Client: Here are the two sequences we are discussing.
Target, SAGA-associated factor 29 from Pancrustacea (possibly one domain of it): MQLHTAAVNDMVACLVRGSEGEDNWILAEVVSYNPATNKYEVDDIDEEQKERHTLSRRRVYPLPLMRANPEVNPEALYPKGSIVMALYPQTTCFYKAVINRLPTLATEEYEVLFEDPTYADGYSPPLMVAQRYVIQIKDVSKKK
Starting binder, a nanobody: EVQLVESGGGLVQAGGSLRLSCVASGIDIDDKLLAWYRQPPGNERDWVATIWDDGTIYADSVKGRFTVSRDNAKNTLYLQMNSLEPEDTATYYCWDQNNNIWGQGTLVTVSS

Backbone model:
């Protein structure tokens, strides 16, 4: 993960407060960054773009710019069994998932199992998610 | 410093059971993203099971036979292995995903 400021037009995952007070990780595009306040303005990628958000830097995570090539640098991939945040197919939201199978080519996607208590096992059936939409968001602290 | 130390490995007959322990120090395992992996002799490290909060997920090869659990009071992660088969022979490692720290491993040998 980079510590660099995301640039205008970069795609990001960002943590926004929903209308019912819930926090959600959403796919968004950087509109501007104000270095005096350390805040981003981002637009929700949803085709309706219902809302522009002003967010502190800690709520904004840049997405990978490049796909990892498993044939050249397999260590750049998240290992099977690791927990990630992944963009749920056909949505603009990131949810917790487990890596179930790695891509074997740079053009292949990860196979993930999304946490979902509505399924008997607690996880969704396998779903495919493009590499750039699979991230690990590092917490500042590990305590409750 | 963060350390994970596995124990409980050994020689066991096929069909038998064994419980592995992974004792953590330098971190509190409560709410950590923890996993078990294994490396069979001469083979790649292979995922076994992952535990988070109150959720668990298992590799297909061990589902129904292995159970991962944790004891926060003892700061210990467990792997209960039942109905062991010779193909379960491997060095077993615990992994803390958040800190990217591995244990040193404990060897399990399952004889036929």
């Amino acid at each position: 993960m980079q510590l660099h400021t995301a640039a205008v037009n970069d795609m990001v995952a960002c943590l926004v407060r929903g209308s019912e007070g819930e926090d959600n990780w959403i796919l968004a595009e950087v509109v501007s960054y104000n270095p005096a306040t350390n805040k981003y303005e981002v637009d929700d990628i949803d085709e309706e773009q219902k809302e522009r958000h002003t967010l502190s830097r800690r709520r904004v995570y840049p997405l990978p710019l490049m796909r990892a090539n498993p044939e050249v640098n397999p260590e750049a991939l998240y290992p099977k069994g690791s927990i990630v945040m992944a963009l749920y197919p056909q949505t603009t939201c990131f949810y917790k998932a487990v890596i179930n199978r790695l891509p074997t080519l740079a053009t292949e996607e990860y196979e993930v199992l999304f946490e979902d208590p509505t399924y008997a096992d607690g996880y969704s059936p396998p779903l495919m998610v493009a590499q750039r939409y699979v991230i690990q968001i590092k917490d500042v602290s590990k305590k409750k | 410093e963060v350390q994970l130390v596995e124990s409980g490995g050994g020689l066991v007959q096929a069909g038998g059971s064994l419980r592995l322990s992974c004792v953590a120090s330098g971190i509190d395992i409560d709410d950590k993203l923890l996993a078990w992996y294994r490396q069979p002799p001469g083979n790649e490290r292979d995922w076994v099971a992952t535990i988070w909060d109150d959720g668990t997920i298992y590799a297909d090869s061990v589902k129904g036979r292995f159970t991962v659990s944790r004891d926060n009071a003892k700061n210990t992660l467990y792997l209960q292995m039942n109905s062991l088969e010779p193909e379960d022979t491997a060095t077993y490692y615990c992994w803390d995903q958040n800190n990217n720290i591995w244990g040193q491993g404990t060897l399990v040998t399952v004889s036929s």
Numbering is sequential along each chain. Where does the binder sit?

Consultant: On a strand-and-loop surface of the target. In the starting model, L33 in CDR1 packs against the target's I83. In CDR2, T50 reaches G81 and I83, W52 covers I83, K96, V98 and E115, D53 pairs with K96, and I57 lies against V98, L113 and Y123. In CDR3, W95 rests on S82, while Q97 holds S82 and I83. Framework residues Y37 and W47 add contacts at K80 and G81.

Client: How far can I trust what you say about each mutation?

Consultant: Treat it all as computed: a structure prediction model supplies both the poses and the interface scores behind each verdict, and no experiment has confirmed any of it. The starting design is our first reference, and a variant replaces it only if it is predicted to bind better.

Client: Start with D31F/N98P. D31, in CDR1, has no steady contact with the target, and N98, in CDR3, lightly touches K138 and K142. Assuming this variant is built, does it beat the reference?

Consultant: Probably not; the two are predicted to be about even, so the reference stays. F31 only grazes K142, while the backbone of P98 hydrogen-bonds to Q136. Elsewhere, W52 loses V98, I57 loses L113, and W95 shifts from S82 to P79. My inference is that these small gains and losses roughly cancel.

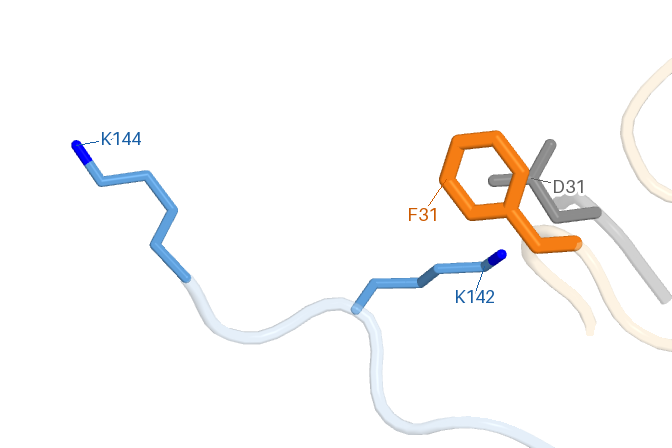
D31F in close-up, with the old side chain in gray, the new one in orange and the target's K142 and K144 in blue. Here and below, any dashes link polar atoms that lie close in one sampled model; the text follows the consensus of the predictions, so the two can differ.

Client: Next, T50V/I57T, both in CDR2. The T50 side chain hydrogen-bonds to the backbone of G81 and packs on I83; I57 packs on V98, L113 and Y123. Is this variant a stronger binder than the reference?

Consultant: No, far weaker by prediction, and the reference stays. The model finds no placement it trusts, so there are no new contacts to read. Valine cannot make threonine's side-chain hydrogen bond, and threonine is more polar than isoleucine. Either change could plausibly hurt, and this trial can't separate them.

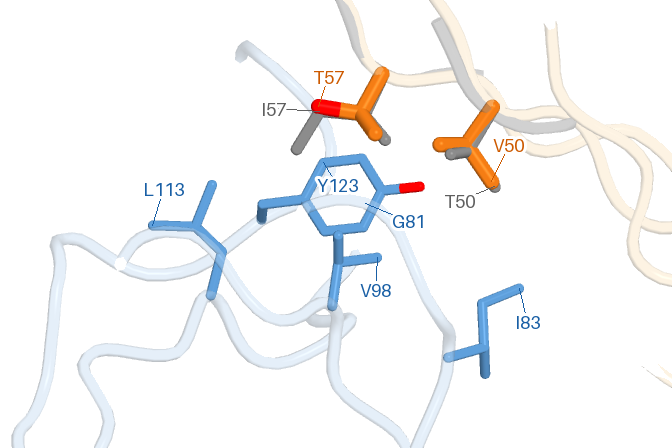
T50V/I57T laid onto the reference's pose, with the target's G81, I83, V98, L113 and Y123.

Client: Q97S, in CDR3. The Q97 side chain hydrogen-bonds to the backbone of I83, and it packs on S82 and I83. How does the variant compare with the reference in its affinity for the target?

Consultant: It is predicted to fall far short, so the reference is unchanged. Again the model has no reliable pose to offer. Serine is polar too, but much shorter, so it probably can't span the same distance.

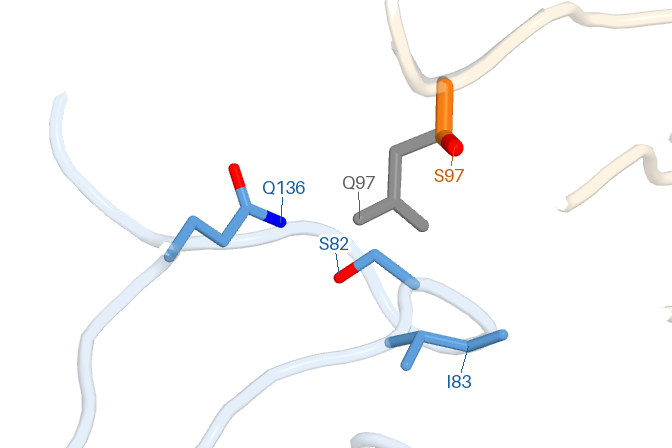
Q97S laid onto the reference's pose, with the target's S82, I83 and Q136.

Client: True or false: compared with the reference, D30K changes binding very little? D30 is in CDR1 and has no steady contact with the target.

Consultant: True, as far as the prediction goes; the two rank about the same, and the reference stays. K30 finds no steady contact either, though W52 loses its packing on V98. Reversing a charge probably matters little where the side chain isn't engaged.

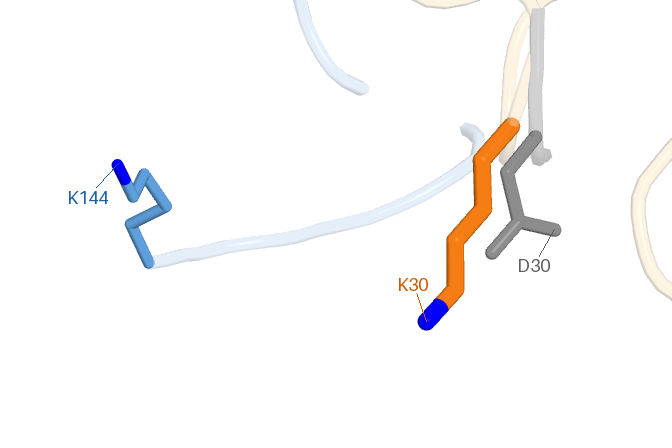
D30K in close-up, with the target's K144.

Client: Explain what W95K does to binding. W95, in CDR3, packs on S82.

Consultant: It is expected to impair binding severely, and the reference stays. The model can't place this variant with confidence. Lysine swaps a broad aromatic surface for a slim, charged chain, which likely costs the packing at this spot.

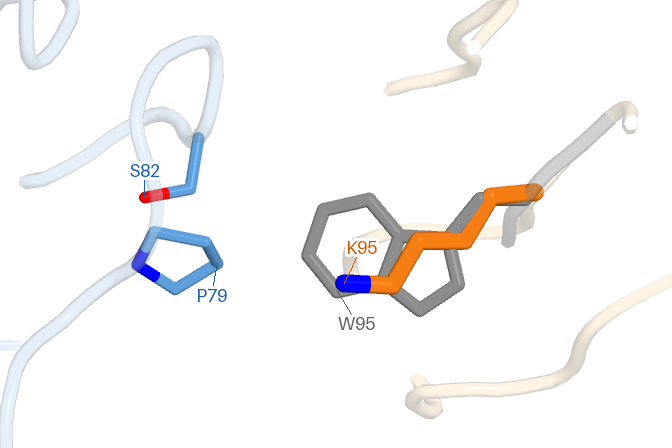
W95K laid onto the reference's pose, with the target's P79 and S82.

Client: Now W52R/D53H in CDR2. W52 packs on I83, K96, V98 and E115 and hydrogen-bonds to E115, while D53 forms a salt bridge with K96. If this variant were made, would it outdo the reference?

Consultant: Probably not; it is predicted to fall a long way short, and the reference holds. No dependable pose emerges. Arginine brings positive charge near K96, and histidine gives up the aspartate's negative charge, so both changes may work against that lysine. How much each contributes is unknown.

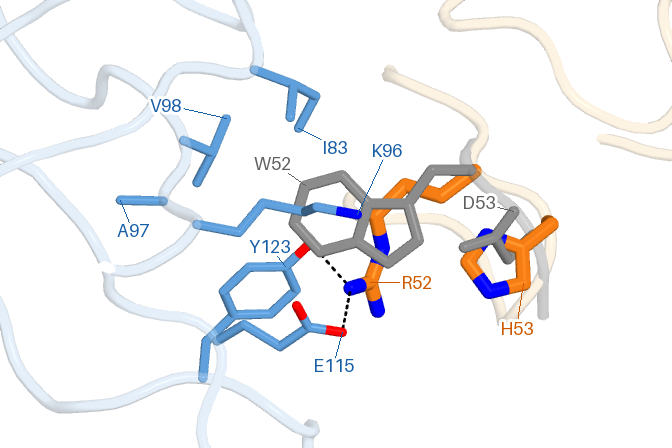
W52R/D53H in close-up, with the target's I83, K96, A97, V98, E115 and Y123.

Client: Back to Q97, which still holds the I83 backbone through its side chain and packs on S82 and I83. Is Q97T a stronger binder than the reference?

Consultant: No, much weaker in the model's estimate, so the reference stays. The pose is unreliable here too. Threonine, like serine, is polar but shorter than glutamine, which suggests that polarity alone isn't enough at 97.

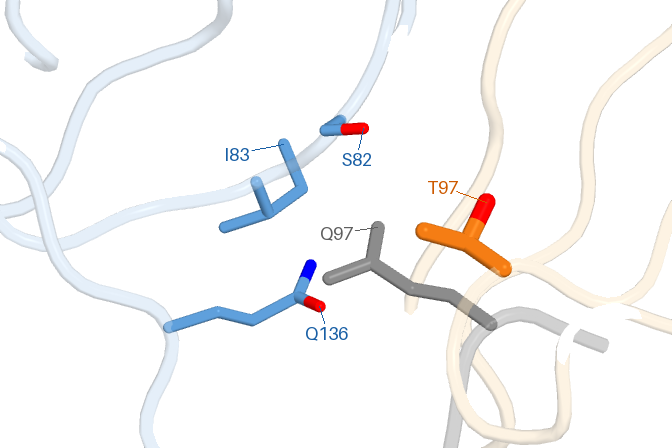
Q97T in close-up, with the target's S82, I83 and Q136.

Client: I would like to know how T50L compares with the reference. T50 offers its side-chain hydrogen bond to the G81 backbone, plus packing on I83.

Consultant: It is predicted to do far worse, and the reference is kept. The model loses its confident placement. Leucine is larger and can't hydrogen-bond through its side chain, so it probably forfeits the link to G81.

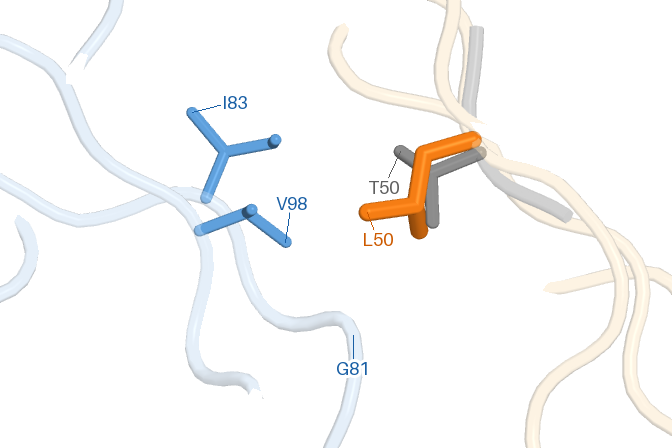
T50L in close-up, with the target's G81, I83 and V98.

Client: True or false: I57T on its own makes little difference? I57 packs on V98, L113 and Y123.

Consultant: False; binding is predicted to deteriorate sharply, and the reference stays. There is no trustworthy pose. This mutation alone is therefore enough for a severe loss, though T50V may still have added to the earlier one. The likely reason is that threonine is too polar for this nonpolar contact.

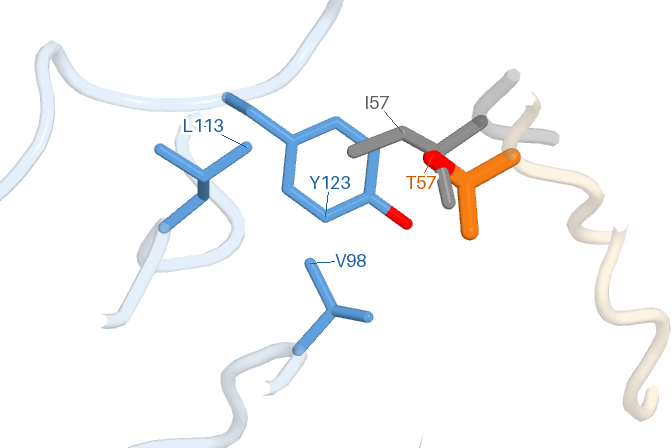
I57T in close-up, with the target's V98, L113 and Y123.

Client: What does G55M do to binding? G55 is in CDR2 and has no steady contact with the target.

Consultant: It is predicted to improve binding, so the G55M design becomes the reference. M55 now packs on E115. Glycine has no side chain to offer, and methionine probably helps by adding contact surface.

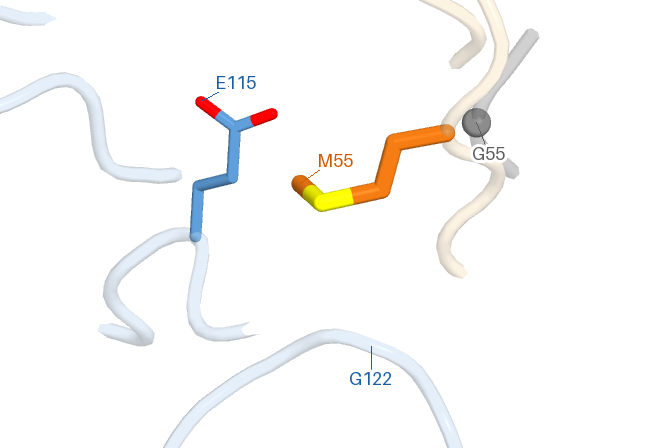
G55M in close-up, with the target's E115 and G122.

Client: In this new reference, N98 in CDR3 hydrogen-bonds to D139. Assuming N98Y is built, does it come out ahead?

Consultant: Probably not; it is predicted to bind less well, and the G55M design remains the reference. Y98 packs on K138 instead, and the bond to D139 is gone. That loss may contribute, but the contacts don't settle the matter.

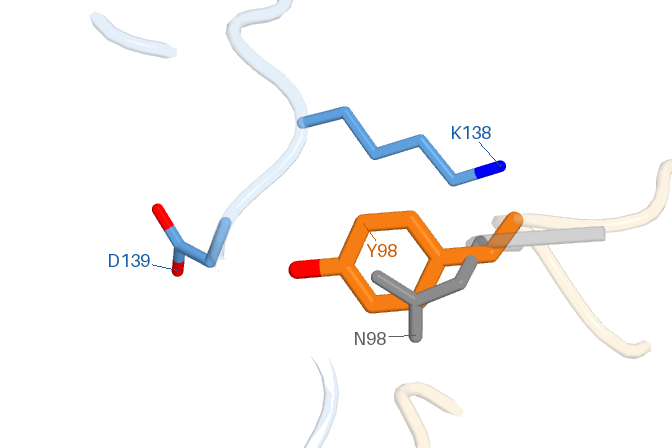
N98Y in close-up, with the target's K138 and D139.

Client: Is I57D a stronger binder than the reference? I57 now packs on V98 and Y123.

Consultant: No, far weaker by prediction, so the reference stays. The model can't settle on a pose. Aspartate puts a negative charge where a nonpolar side chain was packing, a likely mismatch with V98 in particular.

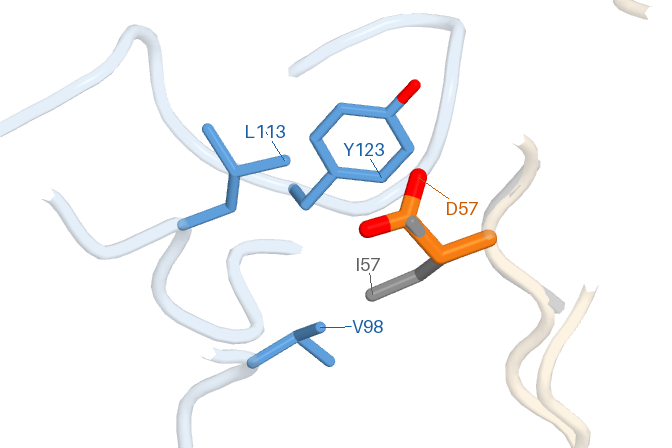
I57D laid onto the reference's pose, with the target's V98, L113 and Y123.

Client: And D28T, in CDR1? D28 has no steady contact with the target. How does the variant's affinity compare?

Consultant: It is predicted to match the reference closely, and the reference is retained. T28 makes no steady contact either, so the position probably lies outside the working interface.

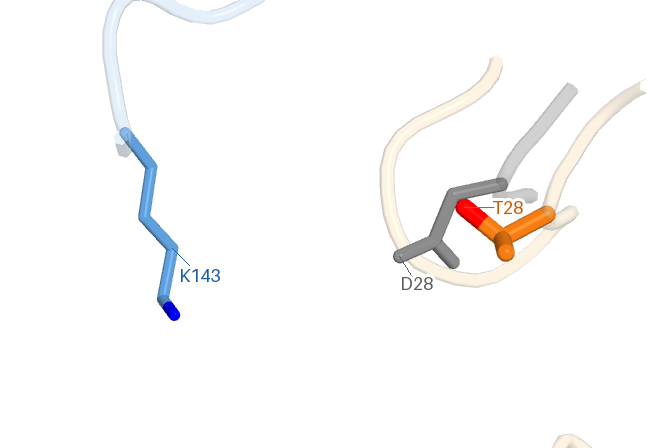
D28T in close-up, with the target's K143.

Client: True or false: T56H/Q97T leaves binding much as it is? T56, in CDR2, lightly touches D121 and Y123; Q97 packs on S82 and I83 and bonds to the I83 backbone.

Consultant: False; a steep loss is predicted, and the reference stands. No credible pose is available. Q97T alone already gives a loss of that kind, so it may account for this one, and the effect of T56H stays hidden.

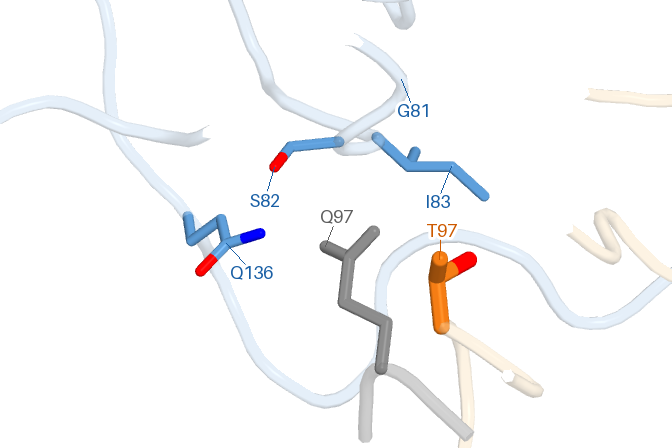
The Q97T part of T56H/Q97T in close-up, with the target's G81, S82, I83 and Q136.

Client: Explain what I57V does to binding, given that I57 packs on V98 and Y123.

Consultant: It is predicted to enhance binding, and G55M/I57V becomes the reference. V57 packs on the same two residues. Valine keeps the nonpolar character and is slightly smaller, which may suit the spot, but the contacts don't show where the gain comes from.

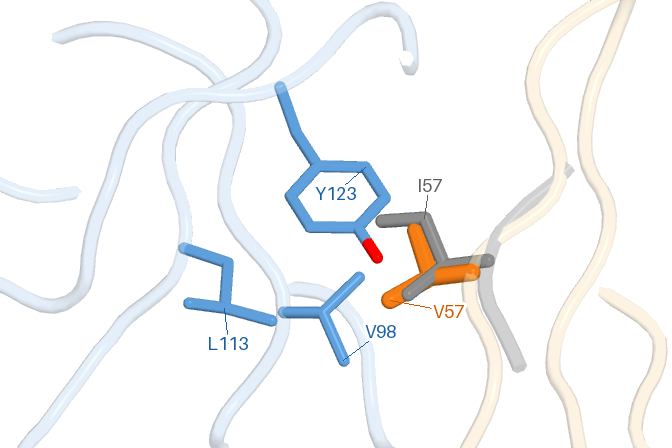
I57V in close-up, with the target's V98, L113 and Y123.

Client: Take N98Y again, on this reference, where N98 has no steady contact. Would it beat the reference now?

Consultant: Probably not; it is again predicted to be weaker, and the reference stays. Y98 packs on K138, and W52 gains A97. Since no bond to D139 is lost this time, that loss can't be the whole explanation. Perhaps tyrosine's bulk fits poorly here.

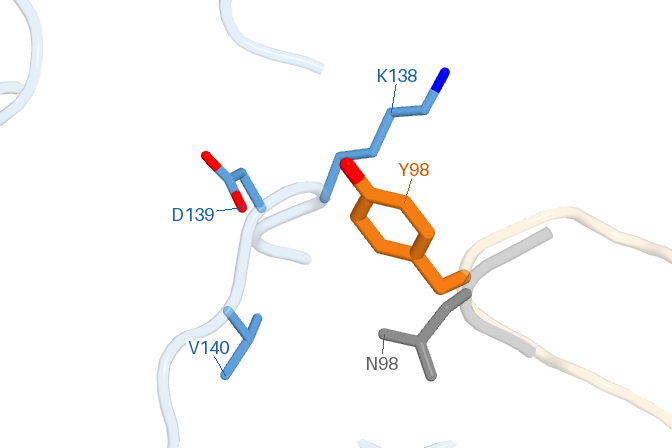
N98Y in close-up, with the target's K138, D139 and V140.

Client: Is T50R stronger than the reference? T50 still bonds to the G81 backbone through its side chain and packs on I83.

Consultant: No, much weaker by prediction, and the reference is unchanged. The pose is not reliable. Arginine is far larger than threonine and charged, which probably doesn't suit a place beside I83.

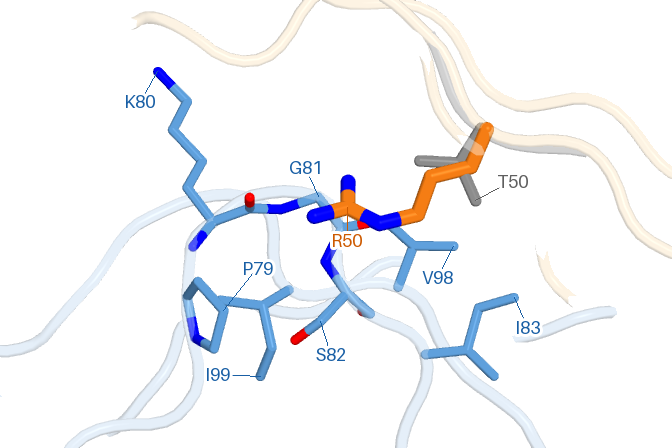
T50R laid onto the reference's pose, with the target's P79, K80, G81, S82, I83, V98 and I99.

Client: How does L33I/W52Y compare with the reference? L33, in CDR1, packs on I83; W52, in CDR2, packs on I83, K96, V98 and E115.

Consultant: It is predicted to outperform the reference and takes its place. I33 keeps the packing on I83. Y52 packs on I83 and E115 and hydrogen-bonds to E115 and Y123. W95 also gains P79, while K63 loses a hydrogen bond to Y123 and Q97 no longer packs on I83. Tyrosine's mix of aromatic surface and polar hydroxyl may help, but the two mutations come together, so neither can claim the gain.

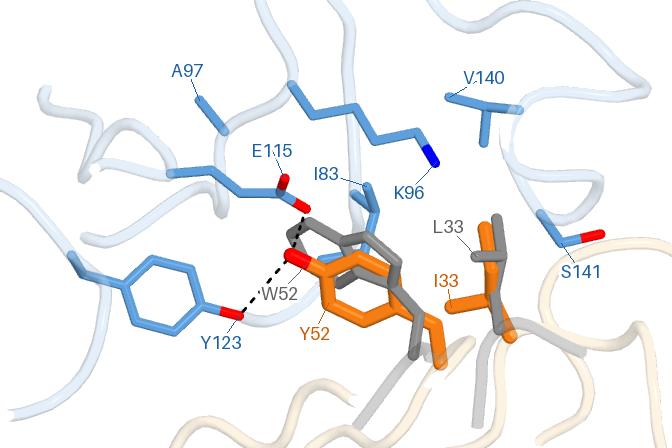
L33I/W52Y in close-up, with the target's I83, K96, A97, E115, Y123, V140 and S141.

Client: Which design stands as the overall best?

Consultant: That one, carrying L33I, W52Y, G55M and I57V. It is predicted to bind far better than the starting design, with a confident modelled interface.
Final binder: EVQLVESGGGLVQAGGSLRLSCVASGIDIDDKILAWYRQPPGNERDWVATIYDDMTVYADSVKGRFTVSRDNAKNTLYLQMNSLEPEDTATYYCWDQNNNIWGQGTLVTVSS

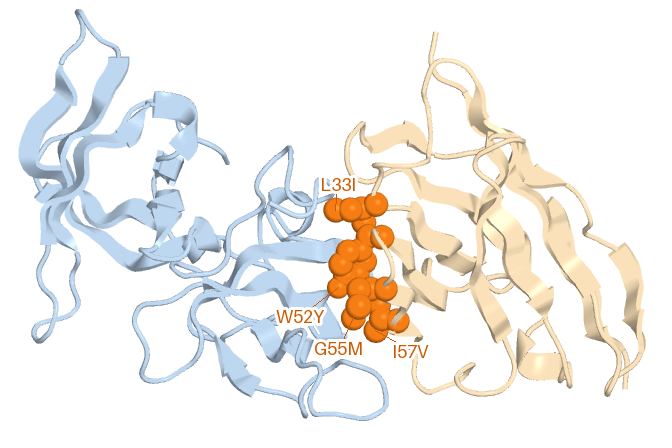
The whole final complex, with the target in pale blue, the binder in pale orange and the side chains that differ from the start as orange spheres.

Client: So what does this target want from a binder?

Consultant: The predictions favor a CDR2 that matches each patch it meets. At 50, they favor a small side chain that can hydrogen-bond to the G81 backbone and still pack on I83: threonine does both, while leucine and arginine fail, as does valine in a pair. At 57, they favor a compact nonpolar residue against V98 and Y123. Valine beats isoleucine, and threonine and aspartate do badly. At 55, methionine adds useful packing on E115, and in the final model it also reaches G122 and Y123.

At 52, an aromatic residue looks best. Tyrosine belongs to a successful pair and arginine to a failed one, so that lesson is less certain. D53 keeps its salt bridge with K96 in the final model, a good reason to leave it alone, though histidine there is tested only alongside W52R. At 33, leucine and isoleucine both pack on I83, but the benefit of isoleucine isn't isolated.

In CDR3, the predictions favor keeping Q97, long enough to reach the I83 backbone, since serine and threonine both fail. They also favor keeping W95 for its broad surface over P79 and S82; lysine is the only replacement tried.

Client: And where is there little to gain?

Consultant: D28T and D30K change little, so those positions look tolerant but unrewarding. D31F is neutral only in company with N98P. At 98, avoid tyrosine: its packing on K138 comes with weaker predicted binding both times. A new contact, then, is not an improvement in itself. The predictions favor protecting the residues that hold G81, I83, K96 and V98 first, then filling gaps beside E115 and Y123.